# Side-chain swaps in a minibinder against an Rv0428c-like SH3 domain protein

The target was a histone acetyltransferase Rv0428c-like SH3 domain-containing protein, possibly just one domain of it.

Target sequence: MPPRQFLLTAEPGIRVVVRYRIDDGLTDALGYLLDTSDNSCTVRTRTSDVEIPLAMVIAAKEVPPPPPRRQSVRHAGGSLPPA

Its site lay mostly on strands, mixing nonpolar and charged side chains. A 94-residue minibinder met it mainly through helix 2 and the preceding loop.

Starting binder: NFLGEEGNEGAEENKQLVVAAFSRAIYNFLKRNPSAFSDSPDGRRAFAKYALYVELRDDVKAAKSNKELRAVALDAQAQLAKAGWTVFLSILNQ

The predicted pose of the binder on its target:
């Protein structure tokens, strides 16, 4: 599915990753899809809300749950659910 | 910069070095795995590894001290090693 069509039709609140173009190359936003308008989408990552122009999106997909971890020294990396 | 386990001297600079290492690893991984976003079985397996890389990078970005950064980076390296990846983070060799 084209990434624009995926982002426009996805249910808000699903977990996604979006790979997109920036001035200095490509980057990724992983988190909860808050909304999508005709021109942009907003992804709530662990550290920030990222507004991404749909014209800059190279790829997007729903993210499966993270694999189980057996090391006990770290905190779970959960962000707050979308508002 | 990890030598003292106190304070936040250079913490943001150290964090950016680790983030840059993850960014390079993500870029190189997707070059080797161009089908990562496809629905094929190989694509789905590659996508899971890519998503793990991005998630671990974000754990690093959330670290608030040099002590936390070291712990998060060591855990991330261990998880990547279990998934068959090797990420050389030079700041962990001090």
């Amino acid at each position: 599915m084209p990434p624009r069509q995926f982002l426009l039709t996805a249910e808000p609140g699903i977990r996604v990753v979006v790979r997109y173009r920036i001035d200095d190359g490509l980057t990724d936003a992983l988190g909860y899809l808050l909304d999508t308008s005709d021109n942009s989408c907003t992804v709530r990552t662990r550290t920030s809300d990222v507004e991404i122009p749909l014209a800059m999106v190279i790829a997007a997909k729903e993210v499966p749950p993270p694999p189980p971890r057996r090391q006990s020294v770290r905190h779970a990396g959960g962000s707050l659910p979308p508002a | 910069n990890f030598l003292g386990e106190e304070g936040n001297e250079g913490a943001e600079e150290n964090k950016q070095l680790v983030v840059a290492a993850f960014s390079r690893a993500i870029y190189n991984f997707l070059k080797r795995n161009p089908s990562a976003f496809s629905d094929s079985p190989d694509g789905r397996r590659a996508f899971a590894k890519y998503a793990l890389y991005v998630e671990l990078r974000d754990d690093v970005k959330a670290a608030k001290s040099n002590k936390e950064l070291r712990a998060v980076a060591l855990d991330a390296q261990a998880q990547l090693a279990k998934a068959g990846w090797t990420v050389f983070l030079s700041i962990l060799n001090q």

Nothing was measured in a laboratory: every structure and outcome was computed. Each trial was compared with the baseline, the best design up to that point.

## Trial 1: E55R

Binder E55, on helix 2, formed a salt bridge with target R15. The call for E55R was that predicted binding fell sharply. The variant could not be placed reliably, perhaps because target R15 and nearby arginines repelled the new positive charge.

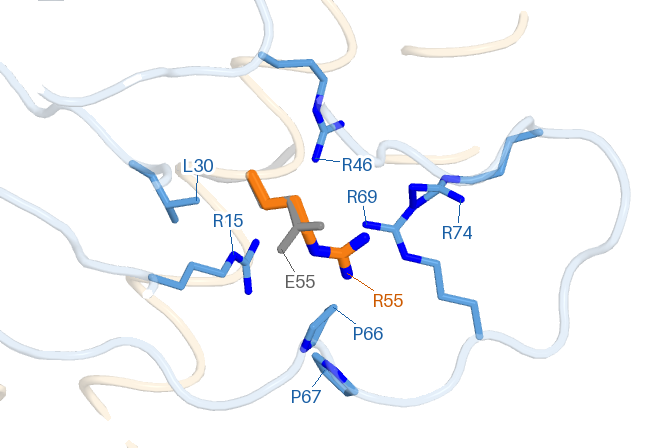
E55R laid onto the baseline pose, with the old side chain gray, the new one orange, and target residues including R15 and R46 blue. In every panel, a dashed line is a polar contact in that particular model; the discussion ignores those that don't recur across predictions.

## Trial 2: L30V

Binder L30, on helix 1, rested against target R19. The predicted affinity of L30V came out behind the baseline. Valine still touched R19, but binder F37 traded target A60 for R19, and binder F47 lost target E62. The shorter side chain may have unsettled the surrounding packing.

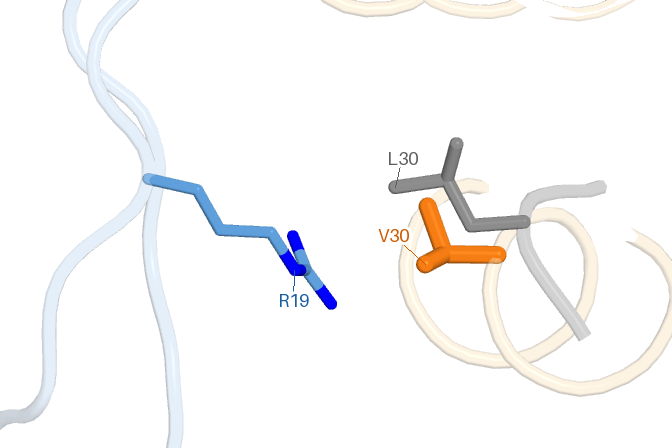
L30V beside target R19.

## Trial 3: F37E

In the binder's loop, F37 lay across target A59, A60 and K61. After F37E, the modelled interface was far less stable. No dependable pose emerged, suggesting that a charged carboxylate was a poor substitute for a broad nonpolar ring.

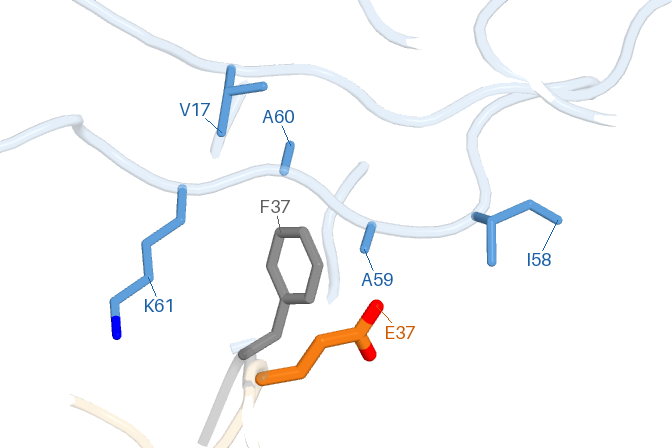
F37E laid onto the baseline pose, near target A59, A60 and K61.

## Trial 4: F37V

This swap put a small nonpolar side chain where the same ring covered target A59 through K61. In predicted binding, F37V was impaired. Valine reached only A59, although binder D39 gained a hydrogen bond to the backbone of target M1. Position 37 apparently needed size as well as hydrophobicity.

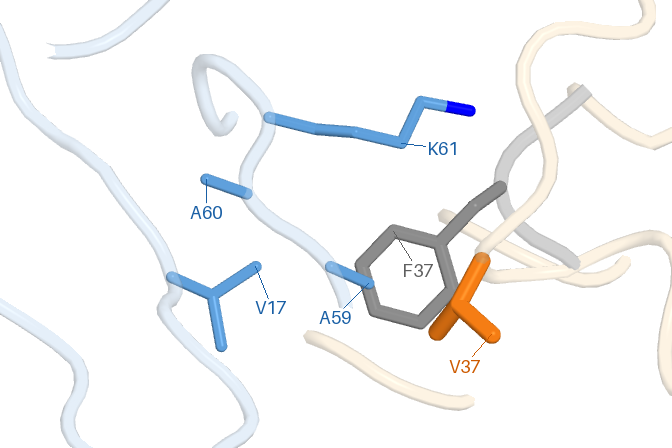
F37V with target V17, A59, A60 and K61.

## Trial 5: A51I

Binder A51, on helix 2, only grazed target L30 and V63. The prediction for A51I was a probable improvement, and it became the baseline. Isoleucine packed against target V17, L30 and V63, likely filling nonpolar space that alanine left open. Binder R57 also gained a hydrogen bond to target T27, while binder F47 lost target E62.

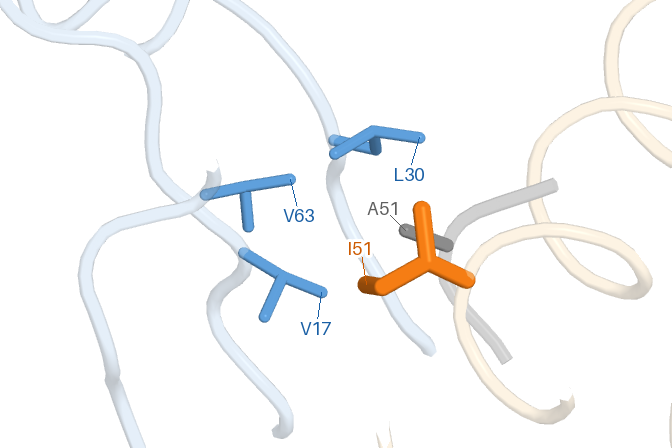
A51I with target V17, L30 and V63.

## Trial 6: Q79R/A83V

On binder helix 3, Q79 brushed target R69, and A83 had no lasting target contact. The call for Q79R/A83V was roughly flat predicted binding, so the baseline stood. The new arginine sat near the like-charged R69, and valine found no partner. Flexible side chains at the rim may have eased any repulsion.

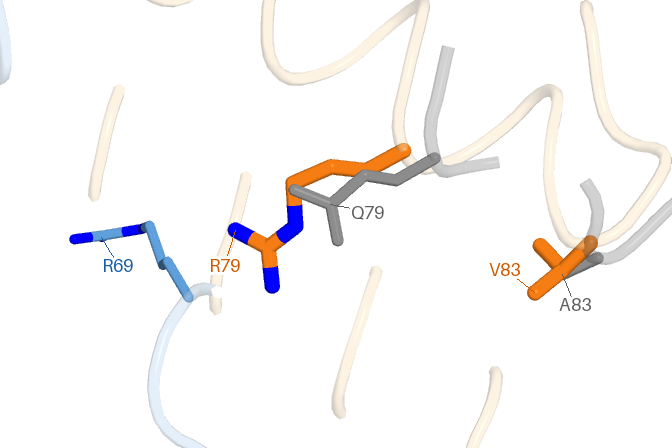
Q79R/A83V with target R69.

## Trial 7: F47Y/Q79W

Binder F47, on helix 2, leaned on target V17, K61 and V63, while binder Q79 skimmed target R69. The computed affinity of F47Y/Q79W came out far behind the baseline. Tyrosine lost V63 and hydrogen-bonded to the backbone of target E62, while tryptophan made no persistent contact. The hydroxyl may have displaced the ring, but neither swap was tested alone.

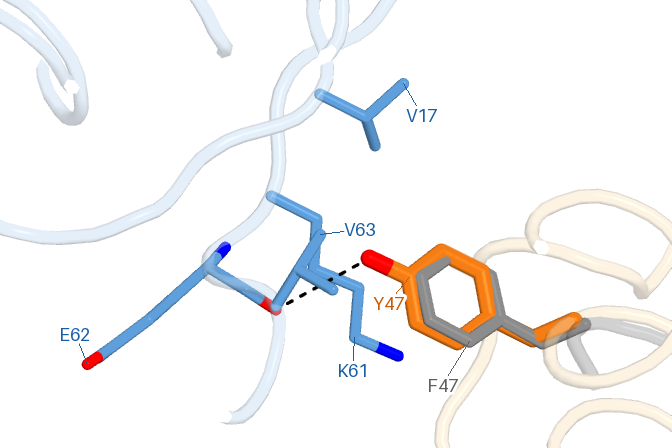
F47Y with target V17, K61, E62 and V63, the old binder laid onto the new pose.

## Trial 8: F37R

In this baseline, binder F37 touched target V17 as well as A59, A60 and K61. The interface after F37R was predicted to be much less stable. No trustworthy pose was found. With both charges faring poorly, lost nonpolar packing seemed the likely common cause.

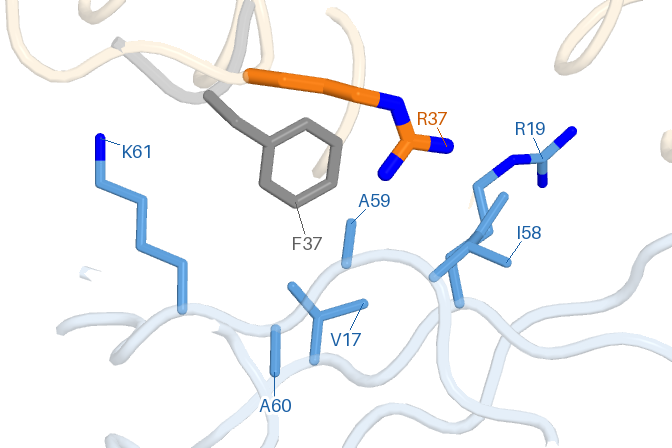
F37R laid onto the baseline pose, near target V17, R19, A59, A60 and K61.

## Trial 9: F47L/R57E

Binder F47 covered target V17, K61 and V63. Farther along helix 2, R57 lay against target D28 and hydrogen-bonded to its backbone and to target T27. In modelled binding, F47L/R57E was severely impaired, and its placement was uncertain. Glutamate cannot donate arginine's hydrogen bonds, a plausible cause, though leucine's share was unknown.

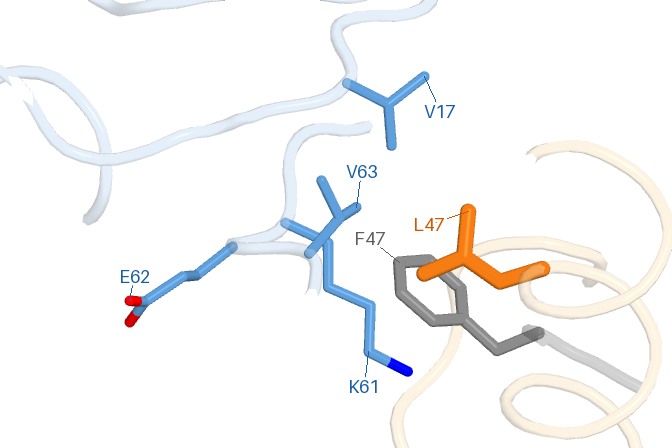
F47L with target V17, K61, E62 and V63.

## Trial 10: A11L/F88D

Neither binder A11, on helix 1, nor F88, in a loop near the binder's end, touched the target consistently. A11L/F88D was computed to be a probable improvement, and both swaps were carried forward. The new residues also lacked steady target contacts, leaving the gain unexplained and attributable only to the pair.

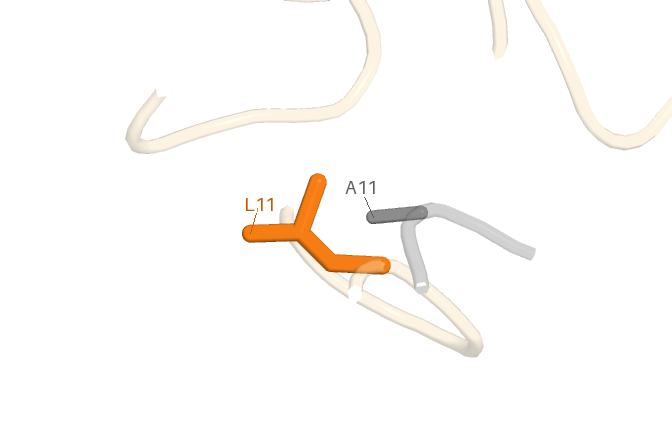
A11L, with no target residue close enough to draw.

## Trial 11: F47N

This swap put a small amide in place of the binder ring touching target V17, K61 and V63. The call for F47N was that predicted binding stayed about level, and the swap was not kept. Asparagine retained only K61, and binder F37 lost target V17. The ring thus seemed dispensable here, a caution against blaming position 47 for the earlier paired losses.

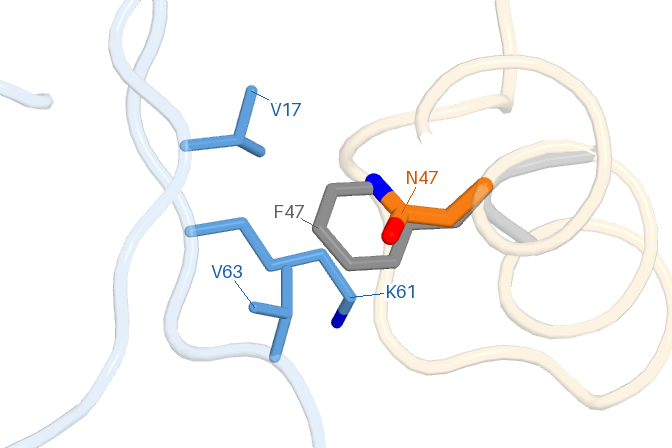
F47N with target V17, K61 and V63, the old binder laid onto the new pose.

## Trial 12: D58N

Binder D58, on helix 2, lay just within reach of target L30 and R46. The expected affinity of D58N came out behind the baseline. Asparagine kept those faint contacts, but binder R57 exchanged its hydrogen bonds to target T27 and the D28 backbone for a D28 salt bridge, and binder F37 lost target V17. The aspartate's charge may have helped orient its neighbor R57.

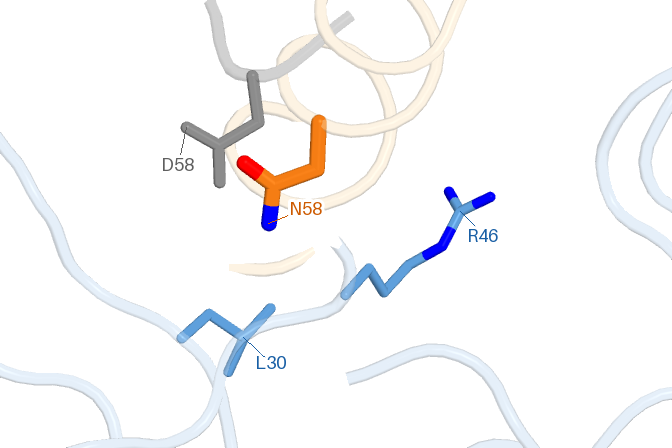
D58N with target L30 and R46.

## Trial 13: W85M

Binder W85, in the loop after helix 3, had no regular target contact. After W85M, the modelled interface was plausibly more stable, and this variant became the baseline. Methionine made no steady contact either, and binder F37 lost target V17, so the contacts did not explain the gain.

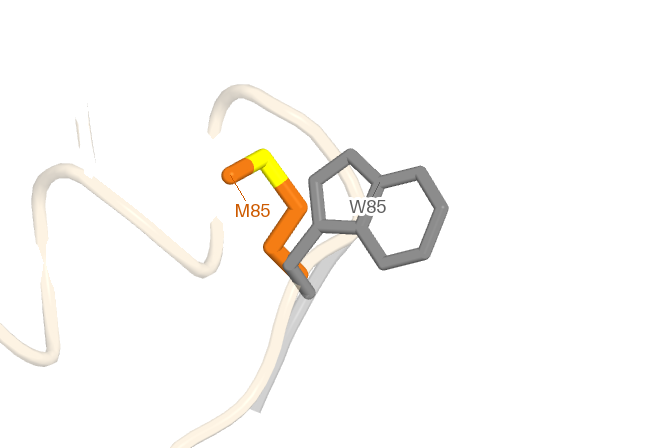
W85M, with no target residue near enough to show.

## Trial 14: S38A

Binder loop residue S38 made a backbone hydrogen bond with target K61. In predicted binding, S38A was essentially unchanged, and serine stayed. Alanine only brushed K61, suggesting that the bond contributed little.

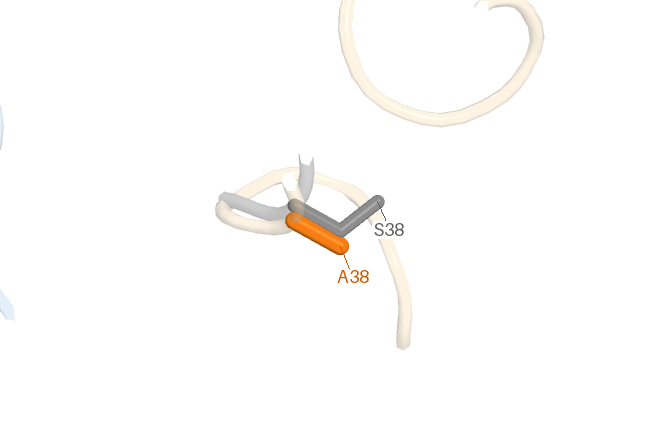
S38A beside target K61.

## Trial 15: K61N

The binder's own K61, on helix 2, scarcely reached target T47. K61N was predicted to be a probable wash and was set aside. Asparagine touched T47 just as lightly, so there was probably little to gain or lose.

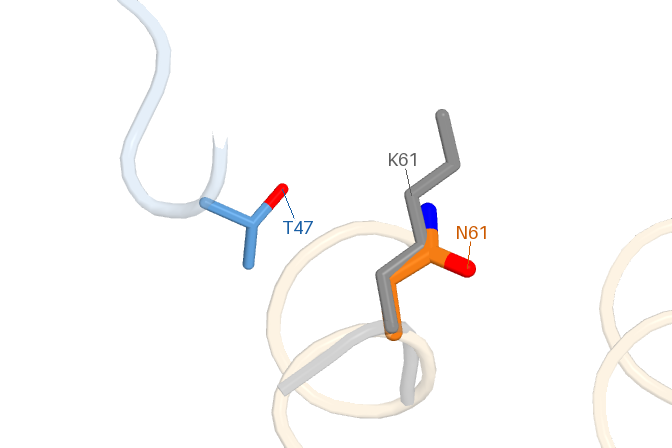
Binder swap K61N beside target T47.

## Trial 16: K82A

Binder K82, on helix 3, had no consistent partner on the target. The call for K82A was about flat predicted binding, leaving the baseline in place. Alanine had no partner either, as expected for a position outside the interface.

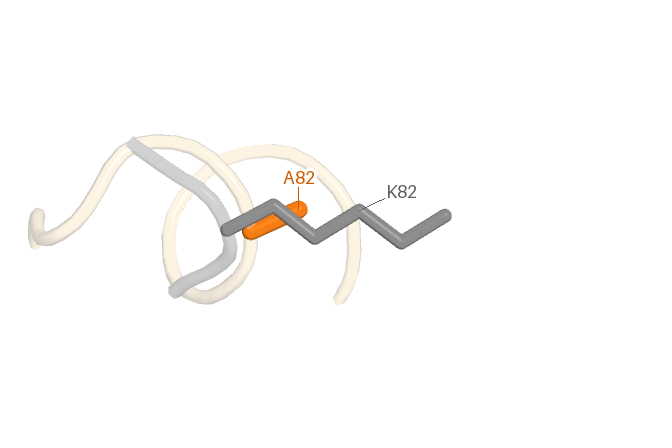
K82A, with no target residue within drawing range.

## Trial 17: E55Q

Binder E55 paired with target R15 and by now also rested on target L30. The predicted affinity of E55Q came out about even with the baseline, which was retained. Glutamine kept the packing but lost the salt bridge. E55R had therefore probably suffered from added positive charge or bulk more than from the missing bridge.

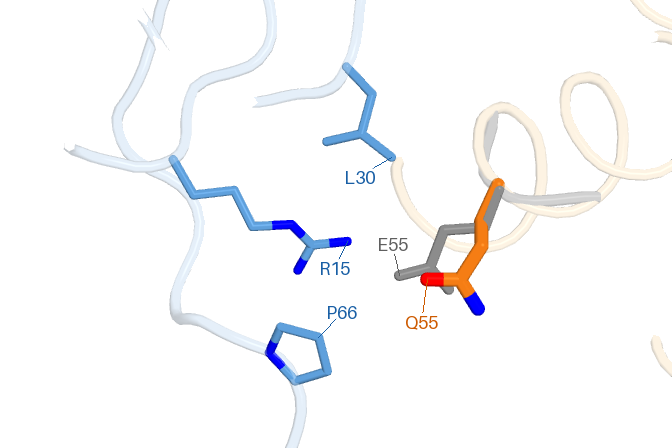
E55Q with target R15, L30 and P66.

## What this target wants from a binder

The best design carried A11L/A51I/W85M/F88D. Its predicted binding was far better than the start's, and its interface was modelled with confidence.

Final binder: NFLGEEGNEGLEENKQLVVAAFSRAIYNFLKRNPSAFSDSPDGRRAFAKYILYVELRDDVKAAKSNKELRAVALDAQAQLAKAGMTVDLSILNQ

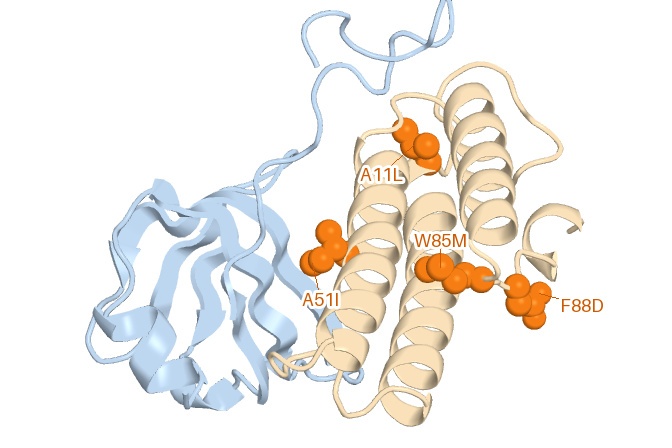
The final complex, with the target pale blue, the binder pale orange, and side chains that differ from the start as orange spheres.

The predictions favored substantial nonpolar side chains against the strands: binder F37 over target A59 through K61, binder I51 among target V17, L30 and V63, and binder L30 against target R19. Binder Y50 and V54 also packed on the strands, though neither was varied.

On the polar side, the favored design kept binder R57 hydrogen-bonded to target T27 and D28, with aspartate preferred over asparagine at binder position 58. Glutamate or glutamine served at binder position 55. Binder positions 38, 47, 61 and 82 each tolerated a swap, while A11L/F88D and W85M helped without steady target contact.

The predictions argued against charged or small side chains at binder position 37, valine at 30, arginine at 55, and the pairs F47Y/Q79W and F47L/R57E.